A nanobody against SepF, substitution by substitution

We start with a nanobody modelled against the cell division protein SepF, from an unclassified member of Candidatus Margulisiibacteriota.

Here is the target: MMENAKAFFGLDLDITGSKQTTRPVAQISIIEPRSFLEAESIASLLLDRTPVLINLAHIDDHEGNRLLEFLAGSLFAIDGEMVRVSKLIYLTSPSSTAINYVEKSQ

And here is the starting design: DVQLQASGGGSVQAGGSLRLSCVASQNISRMYYLGWYRQVPGSQRERVALIYKSAAKYAGSVEGRFTISRDNAKNSIYLQMNNLKPEDSAVYYCRAGRYNSYWGQGTQVTVSS

Predicted structure:
Amino acid sequence: MMENAKAFFGLDLDITGSKQTTRPVAQISIIEPRSFLEAESIASLLLDRTPVLINLAHIDDHEGNRLLEFLAGSLFAIDGEMVRVSKLIYLTSPSSTAINYVEKSQ
Amino acid sequence: DVQLQASGGGSVQAGGSLRLSCVASQNISRMYYLGWYRQVPGSQRERVALIYKSAAKYAGSVEGRFTISRDNAKNSIYLQMNNLKPEDSAVYYCRAGRYNSYWGQGTQVTVSS
């Protein structure tokens, strides 16, 4: 079951004589911003359709909240979304359907 | 966590109007992801309208007919649906959250020709 999904997803088929389908390597940028000055570079990654995991551990609360508000506006513009993974960890995606949050049962 | 209670659905003839309401369990004034989505069985949930601060976006199929609004004092978002068409029939879900997507339970809209 899982092997079929993995083999189907993200793998190129090597077919002799036919056009080879090139799938981009999925990548997620992990950013630990230190100030609001990094907001535009993060937004640029989202505009380039790259998901960004944001770790606010090295930025004060005020600057971190300002950054999140800026990114929320950017994500609204491109129909993306932001999900809080933990207190200081946020996953931002350029697509609102790209994030699947799986909750554990107790 | 934010709980959302959607209401206002029902049956209406084509050309009619309905107003959907969604009441949140928490203050929505600082929330970024406020909107309405709809889903017919067998299809993916599609975005109908979003509102961010004072700016609104609409799916092309509903633009000019639907209006999203918010009332921060009542922790509510609304969808005014005018000139309804049979293809507007769906379960409508509200969405709200600051950094997460919380969803209402859905309210059925059925438009007869």

I number each chain sequentially, without an antibody numbering scheme, and every substitution is in the binder. All the structures and binding effects I describe come from computation, not experiment.

The nanobody sits across a target helix and the strand that follows it. In CDR1, Y32 lies against target E69 and A72, and Y33 against M82. In CDR2, L50, Y52, A55 and K57 gather around target F76. CDR3's Y99 touches target L68, M82 and Y90, and its backbone hydrogen-bonds to that of R84. Salt bridges join binder K53 to target E69, binder R47 and K57 to target D79, and binder R95 to target E81.

1. We begin with Y33L and K57E. Y33 rests on target M82, while K57 hydrogen-bonds to the backbone of target F76 and A77 and pairs with D79. If I had to sum up the prediction in a word, it'd be worse. The model finds no convincing placement for the binder. A glutamate facing target D79 would probably be repelled, though the lost ring at 33 may matter too. We keep the starting design.

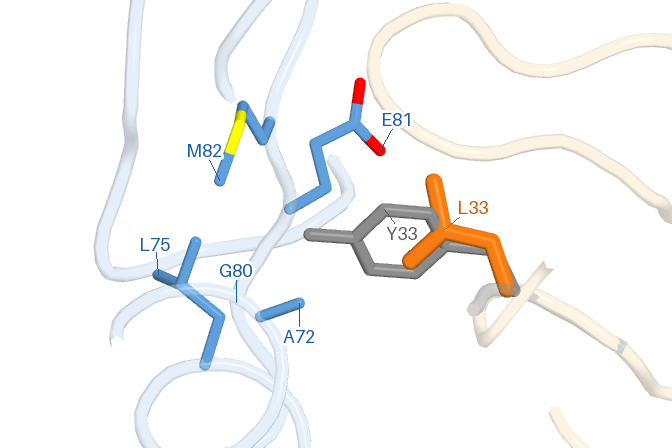
Y33L, laid onto the earlier pose near target A72, L75 and M82, with the old side chain gray, the new one orange and target residues blue. In every panel, a dashed line is a polar contact in that particular model; a bond that most other predictions lack is treated as absent in the text.

2. Next come Y32F and N100D. Y32 touches target E69 and A72, and N100 only grazes target V83 and R84. After these substitutions, the binder is predicted to hold on more tightly. F32 stays against E69, and D100 forms a salt bridge with R84, although binder R47 loses its bridge to target D79. The new charge pair is a plausible reason, but I can't separate the two changes. Both go forward.

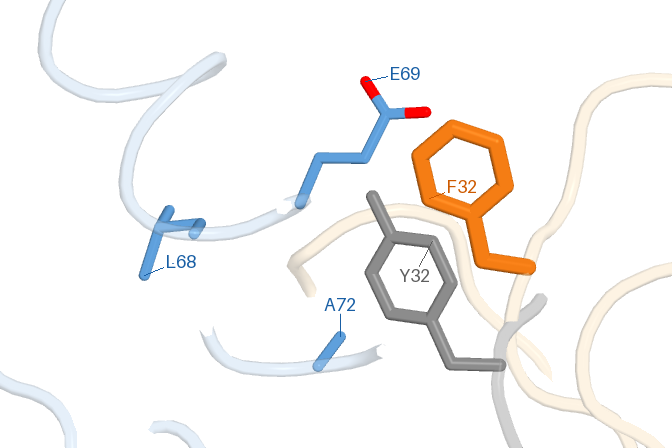
Y32F beside target L68, E69 and A72.

3. Now take Y99F and D100N. In the best design so far, Y99 lies among target N65, L68, E69 and Y90 and hydrogen-bonds to N65's backbone, while D100 pairs with target R84. With these in place, the binder is predicted to underperform that design. F99 keeps the same neighbors without the hydrogen bond, and N100 trades the salt bridge for a hydrogen bond. Either loss could be responsible.

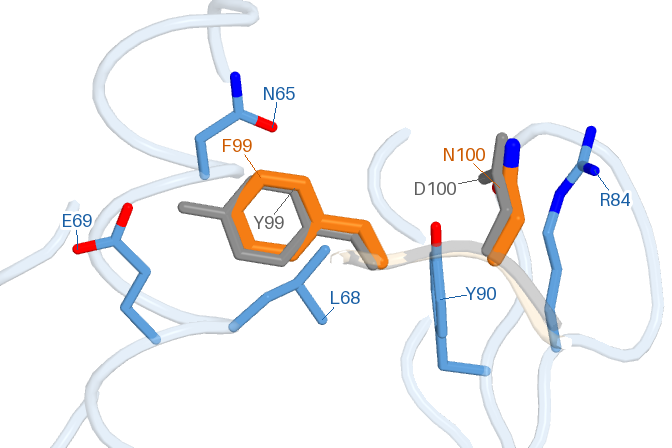
Y99F and D100N with target N65, L68, E69, R84 and Y90.

4. This design combines K57Y and Y99V. K57 holds the end of the target helix and D79, and Y99 nestles against target L68 and Y90. Once these are in the sequence, predicted affinity is far lower. No reliable pose emerges. Tyrosine lacks the positive charge that suits a helix's C-terminal end, which may be the trouble, though valine also removes a broad contact.

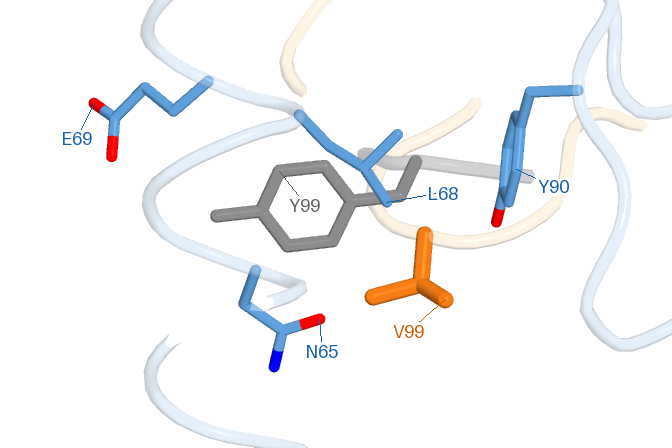
Y99V, laid onto the earlier pose near target N65, L68, E69 and Y90.

5. Consider Y52L with A56I. Y52 covers target A72, G73 and F76 and hydrogen-bonds to the backbone of E69, whereas A56 just brushes F76. Once these are introduced, the design becomes a much weaker binder in the model. Its placement is uncertain. Alanine and glycine leave a flat patch on the helix, which a ring probably covers better than leucine does, but isoleucine could also crowd its surroundings.

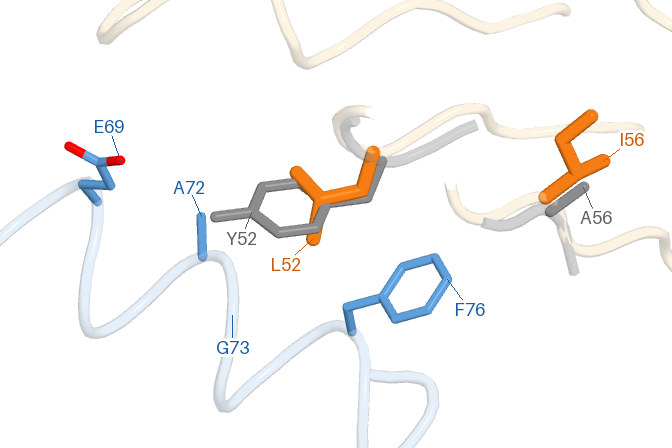
Y52L and A56I near target E69, A72, G73 and F76.

6. Here we have A56V and S101L. Both old residues are peripheral, with A56 skimming target F76 and S101 skimming target V83 and R84. In a word, the prediction is worse. The model cannot place the binder with confidence, and such faint original contacts don't explain why.

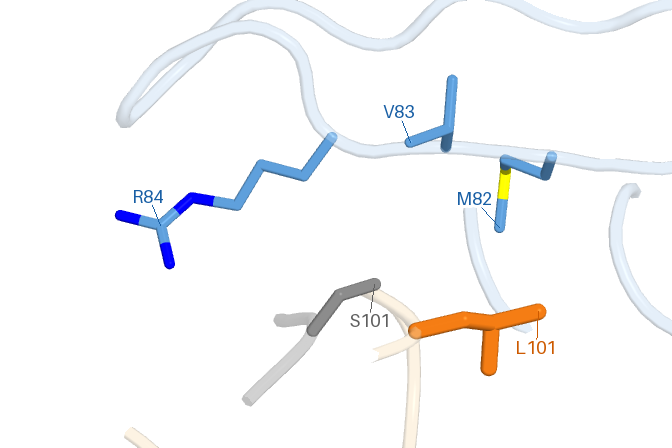
S101L near target M82, V83 and R84.

7. Now we try Y52E and Y99R. Y52 lies over target A72, G73 and F76, and Y99 against target N65, L68, E69 and Y90. After these substitutions, the binder is expected to hold on far more loosely. There is no dependable pose to inspect. Both put charges against partly nonpolar surfaces, and E52 would also sit near the like-charged target E69.

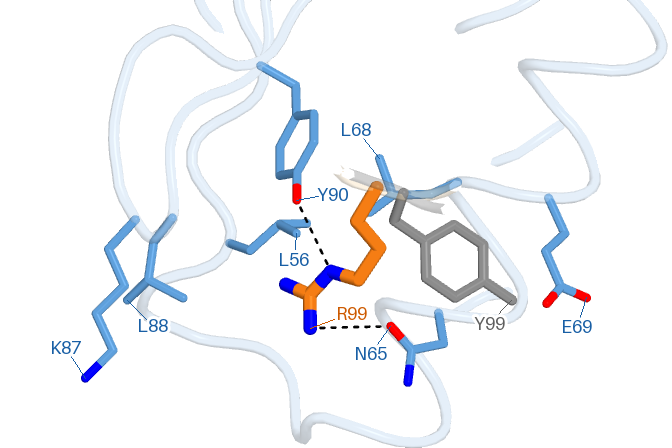
Y99R with target N65, L68, E69 and Y90 among its neighbors.

8. This design pairs A55L with D100N. A55 touches target F76, and D100 bridges to target R84. With this pair, the binder appears in the model to fall short of the best design so far. L55 still touches F76, but N100 hardly reaches R84, and binder R47's regained bridge to target D79 does not make up the difference. This echoes design 3 and points toward the charge at 100, though neither design isolates it.

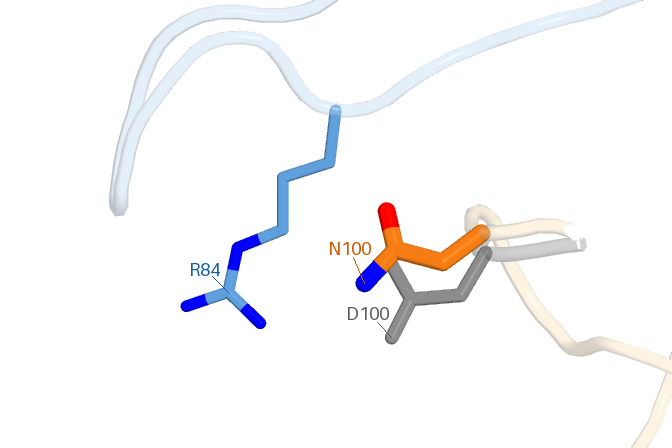
D100N beside target R84, with the old binder laid onto the new pose.

9. Next are F32H and Y99N. F32 rests on target E69, and Y99 spans target N65, L68, E69 and Y90. Once they are in the sequence, computed affinity is lower. H32 touches E69 and A72, while N99 touches L68, hydrogen-bonds to N65 and makes a backbone hydrogen bond to Y90. Perhaps these polar groups gain too little to pay for shedding their water.

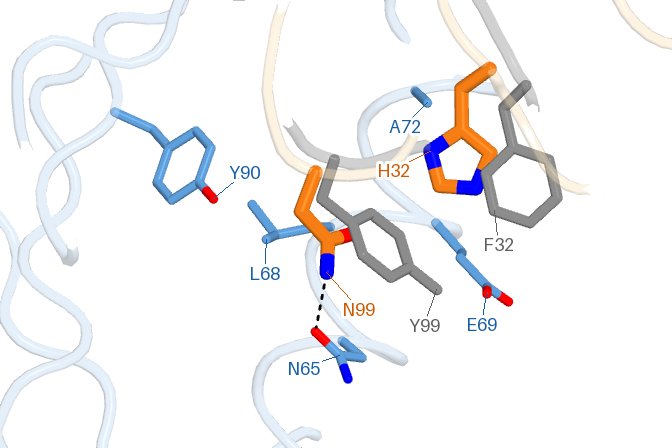
Y99N and F32H with target N65, L68, E69, A72 and Y90.

10. We turn to Y52D and Y99W. Y52 covers the target helix at A72, G73 and F76, and Y99 hydrogen-bonds to the backbone of target N65. With both introduced, the design becomes a weaker predicted binder. W99 spreads over target L68, E69, M82, R84 and Y90, but loses that hydrogen bond, and D52 retains only F76. I suspect that uncovering A72 and G73 costs more than the larger ring can return.

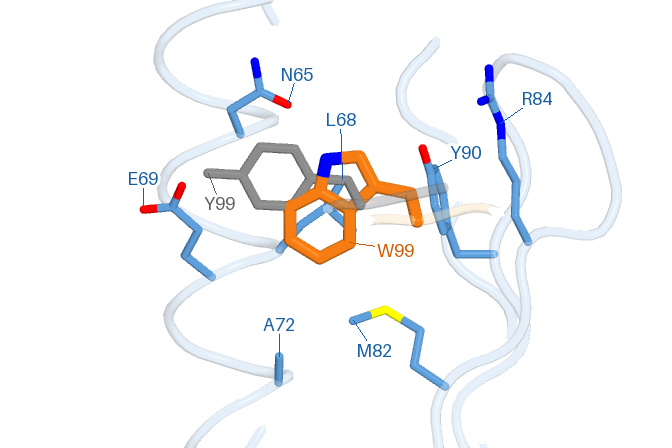
Y99W among target L68, E69, M82, R84 and Y90.

11. Now come A56T and Y99G. A56 makes glancing contact with target F76, and Y99 sits against target N65, L68, E69 and Y90. My one word for this prediction is better. T56 remains marginal, while G99 restores the backbone hydrogen bond to target R84 seen at the start. Binder F32 now reaches target L68 and A72, and binder K53 settles against target E69. Removing the tyrosine may let the loop meet the strand and make room for F32, though T56 could contribute. We carry both forward.

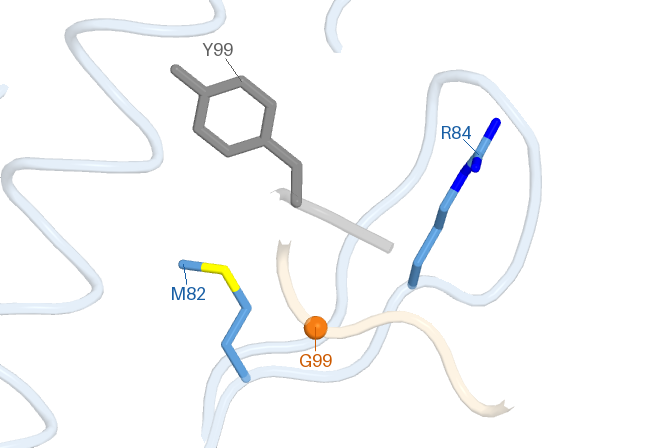
Y99G near target M82 and R84, with the old binder laid onto the new pose.

12. On that background we make A55S and S101P. A55 touches target F76, and S101 lies just within reach of target V83 and R84. After these substitutions, the binder is predicted to hold on about as tightly as before. S55 keeps the F76 contact, and binder P101 meets the target's Y101. These edge positions seem to tolerate compact replacements, but we keep design 11.

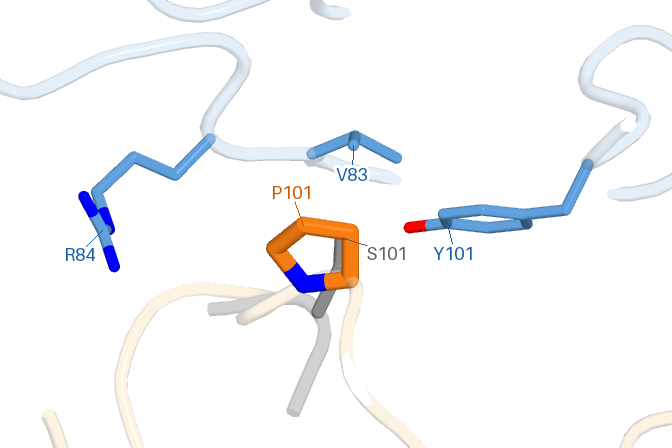
S101P near target V83, R84 and Y101.

13. Take Y52V with K57A. Y52 covers target A72, G73 and F76, while K57 engages the target's helix end and D79. With these in place, the binder is predicted to fall far behind the best design so far. The model settles on no clear pose. Shortening both side chains probably strips away much of the grip around F76.

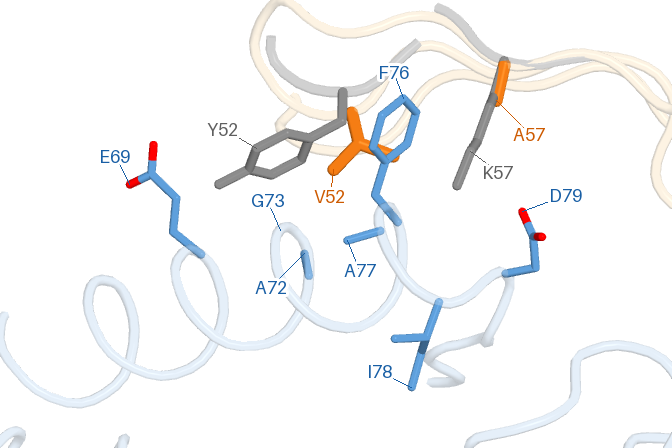
Y52V and K57A, laid onto the earlier pose near target A72, G73, F76, A77 and D79.

14. This design carries Y52F and G97S. Y52 lies on target A72, G73 and F76 and hydrogen-bonds to E69's backbone, and G97 has no lasting target contact. Once these are in the sequence, predicted affinity is far higher. The pose shifts, with F52 covering the same patch without the hydrogen bond and S97 still making no steady contact. Binder Y33 gains target F76 and a hydrogen bond to A72's backbone, and binder F32 gains target M82, while framework contacts with target E81 and E103 disappear. Dropping the hydroxyl may free the binder to reseat, or serine may steady CDR3. Both are kept.

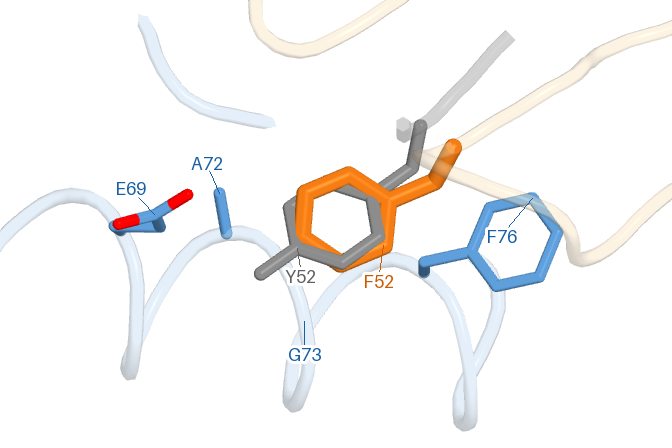
Y52F against target E69, A72, G73 and F76.

15. From there we try F52I and D100W. F52 covers target A72, G73 and F76, and D100 pairs with target R84. Once these are introduced, the design becomes a far weaker binder by prediction. No trustworthy pose results. The flat ring and the charge pair go together, so either loss might account for it.

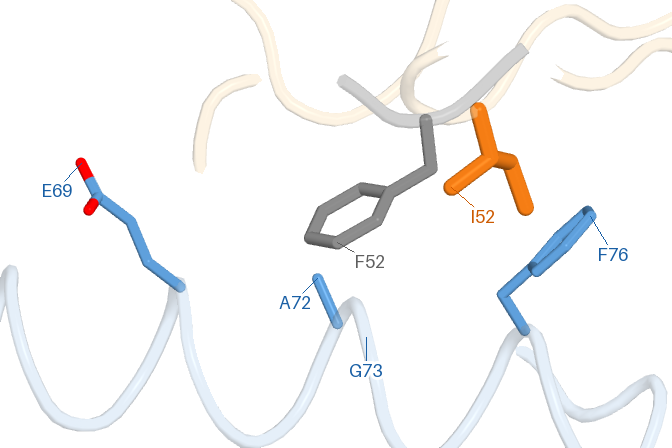
F52I near target E69, A72, G73 and F76.

16. Next are F52M and G99D. F52 lies on the target helix, and G99 bonds backbone to backbone with target R84. I'd sum up this prediction as much worse. M52 still touches target A72, G73 and F76. D99 touches R84 and hydrogen-bonds to target Y90, but the backbone bond is gone. That loss may be the cause, or flexible methionine may fit less snugly than a ring.

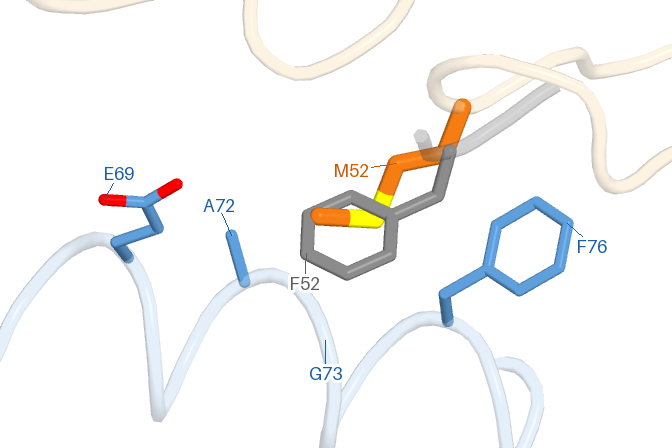
F52M beside target E69, A72, G73 and F76.

17. Now consider R95N and R98Y in CDR3. R95 by now only grazes target E81, and R98 hydrogen-bonds to target N65. After these substitutions, the modelled binder holds on far more loosely. N95 has no steady target contact, and Y98 gives up N65 for faint contact with target R84 and Y90. Besides that hydrogen bond, the binder loses positive charge near an acidic surface, which may add to the cost.

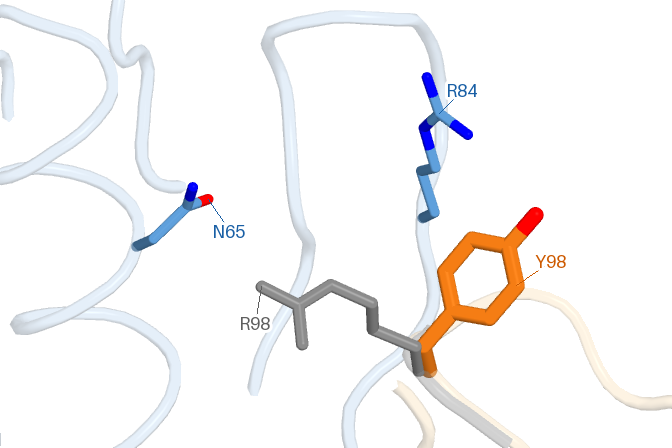
R98Y with target N65 and R84.

18. This design joins F32I and F52I. F32 touches target L68, E69, A72 and M82, and F52 touches target A72, G73 and F76. With these in place, the binder is expected to badly underperform the best design so far. Its pose is unresolved. Isoleucine is hydrophobic too, so I infer that ring shape or reach matters at one or both positions.

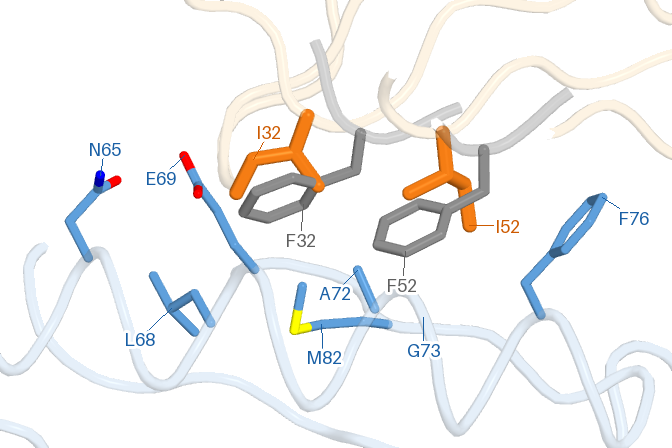
F32I and F52I near target L68, E69, A72, G73, F76 and M82.

19. Here we make M31F and S54T. Neither old residue has steady contact with the target. Once they are in the sequence, predicted affinity is essentially unchanged. The new side chains also stay clear of the target, which probably explains it. We do not adopt them.

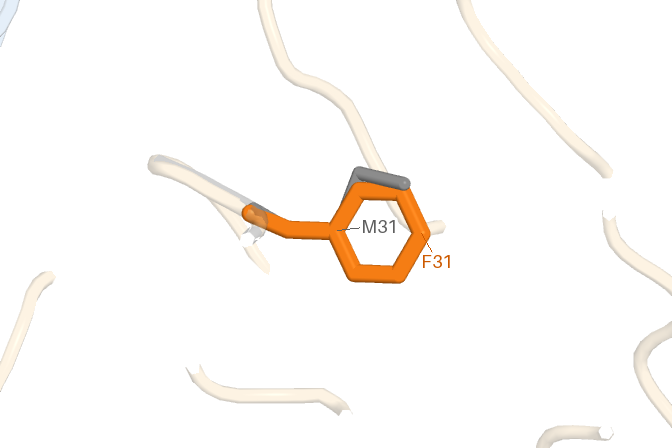
M31F, with no target residue close enough to be drawn.

The overall best is design 14, carrying Y32F, Y52F, A56T, G97S, Y99G and N100D. Its interface is modelled with confidence, and it is predicted to bind far better than the starting design.

Here is its sequence: DVQLQASGGGSVQAGGSLRLSCVASQNISRMFYLGWYRQVPGSQRERVALIFKSATKYAGSVEGRFTISRDNAKNSIYLQMNNLKPEDSAVYYCRASRGDSYWGQGTQVTVSS

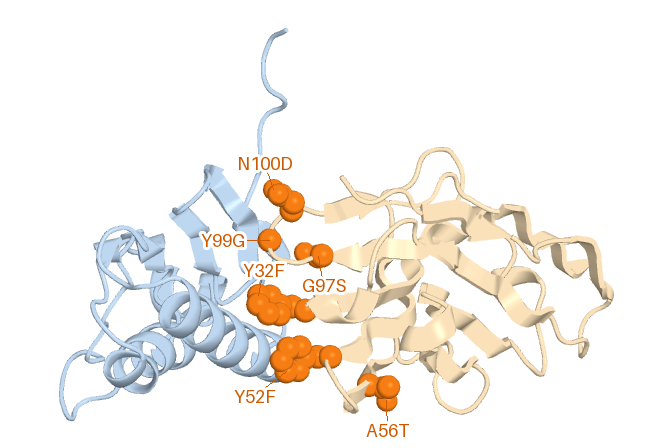
The final complex, with the target pale blue, the binder pale orange and the side chains that differ from the start as orange spheres.

So what does this target want? Bearing in mind that the substitutions came in pairs, the predictions favor aromatic cover for its helix. Binder F52 lies over target A72, G73 and F76, binder F32 links target L68, E69 and A72 with M82, and binder Y33 adds both packing and a hydrogen bond. Binder L50 and A55 complete the surround of target F76.

Around that core, they favor complementary charges: binder K53 for target E69, binder K57 and R47 for target D79 and, with K57, the helix end, and binder D100 for target R84. In CDR3, they favor R98 reaching target N65, and a glycine at 99 whose backbone meets that of target R84.

The predictions argue against nonaromatic residues at 52, replacing K57, losing the acid at 100, and removing R95 and R98 together. Larger hydrophobic residues at 55 and 56 appear only in designs that fare worse. And a new contact is no guarantee of a gain, since the best predicted design gives up some contacts to seat its rings more fully against the helix.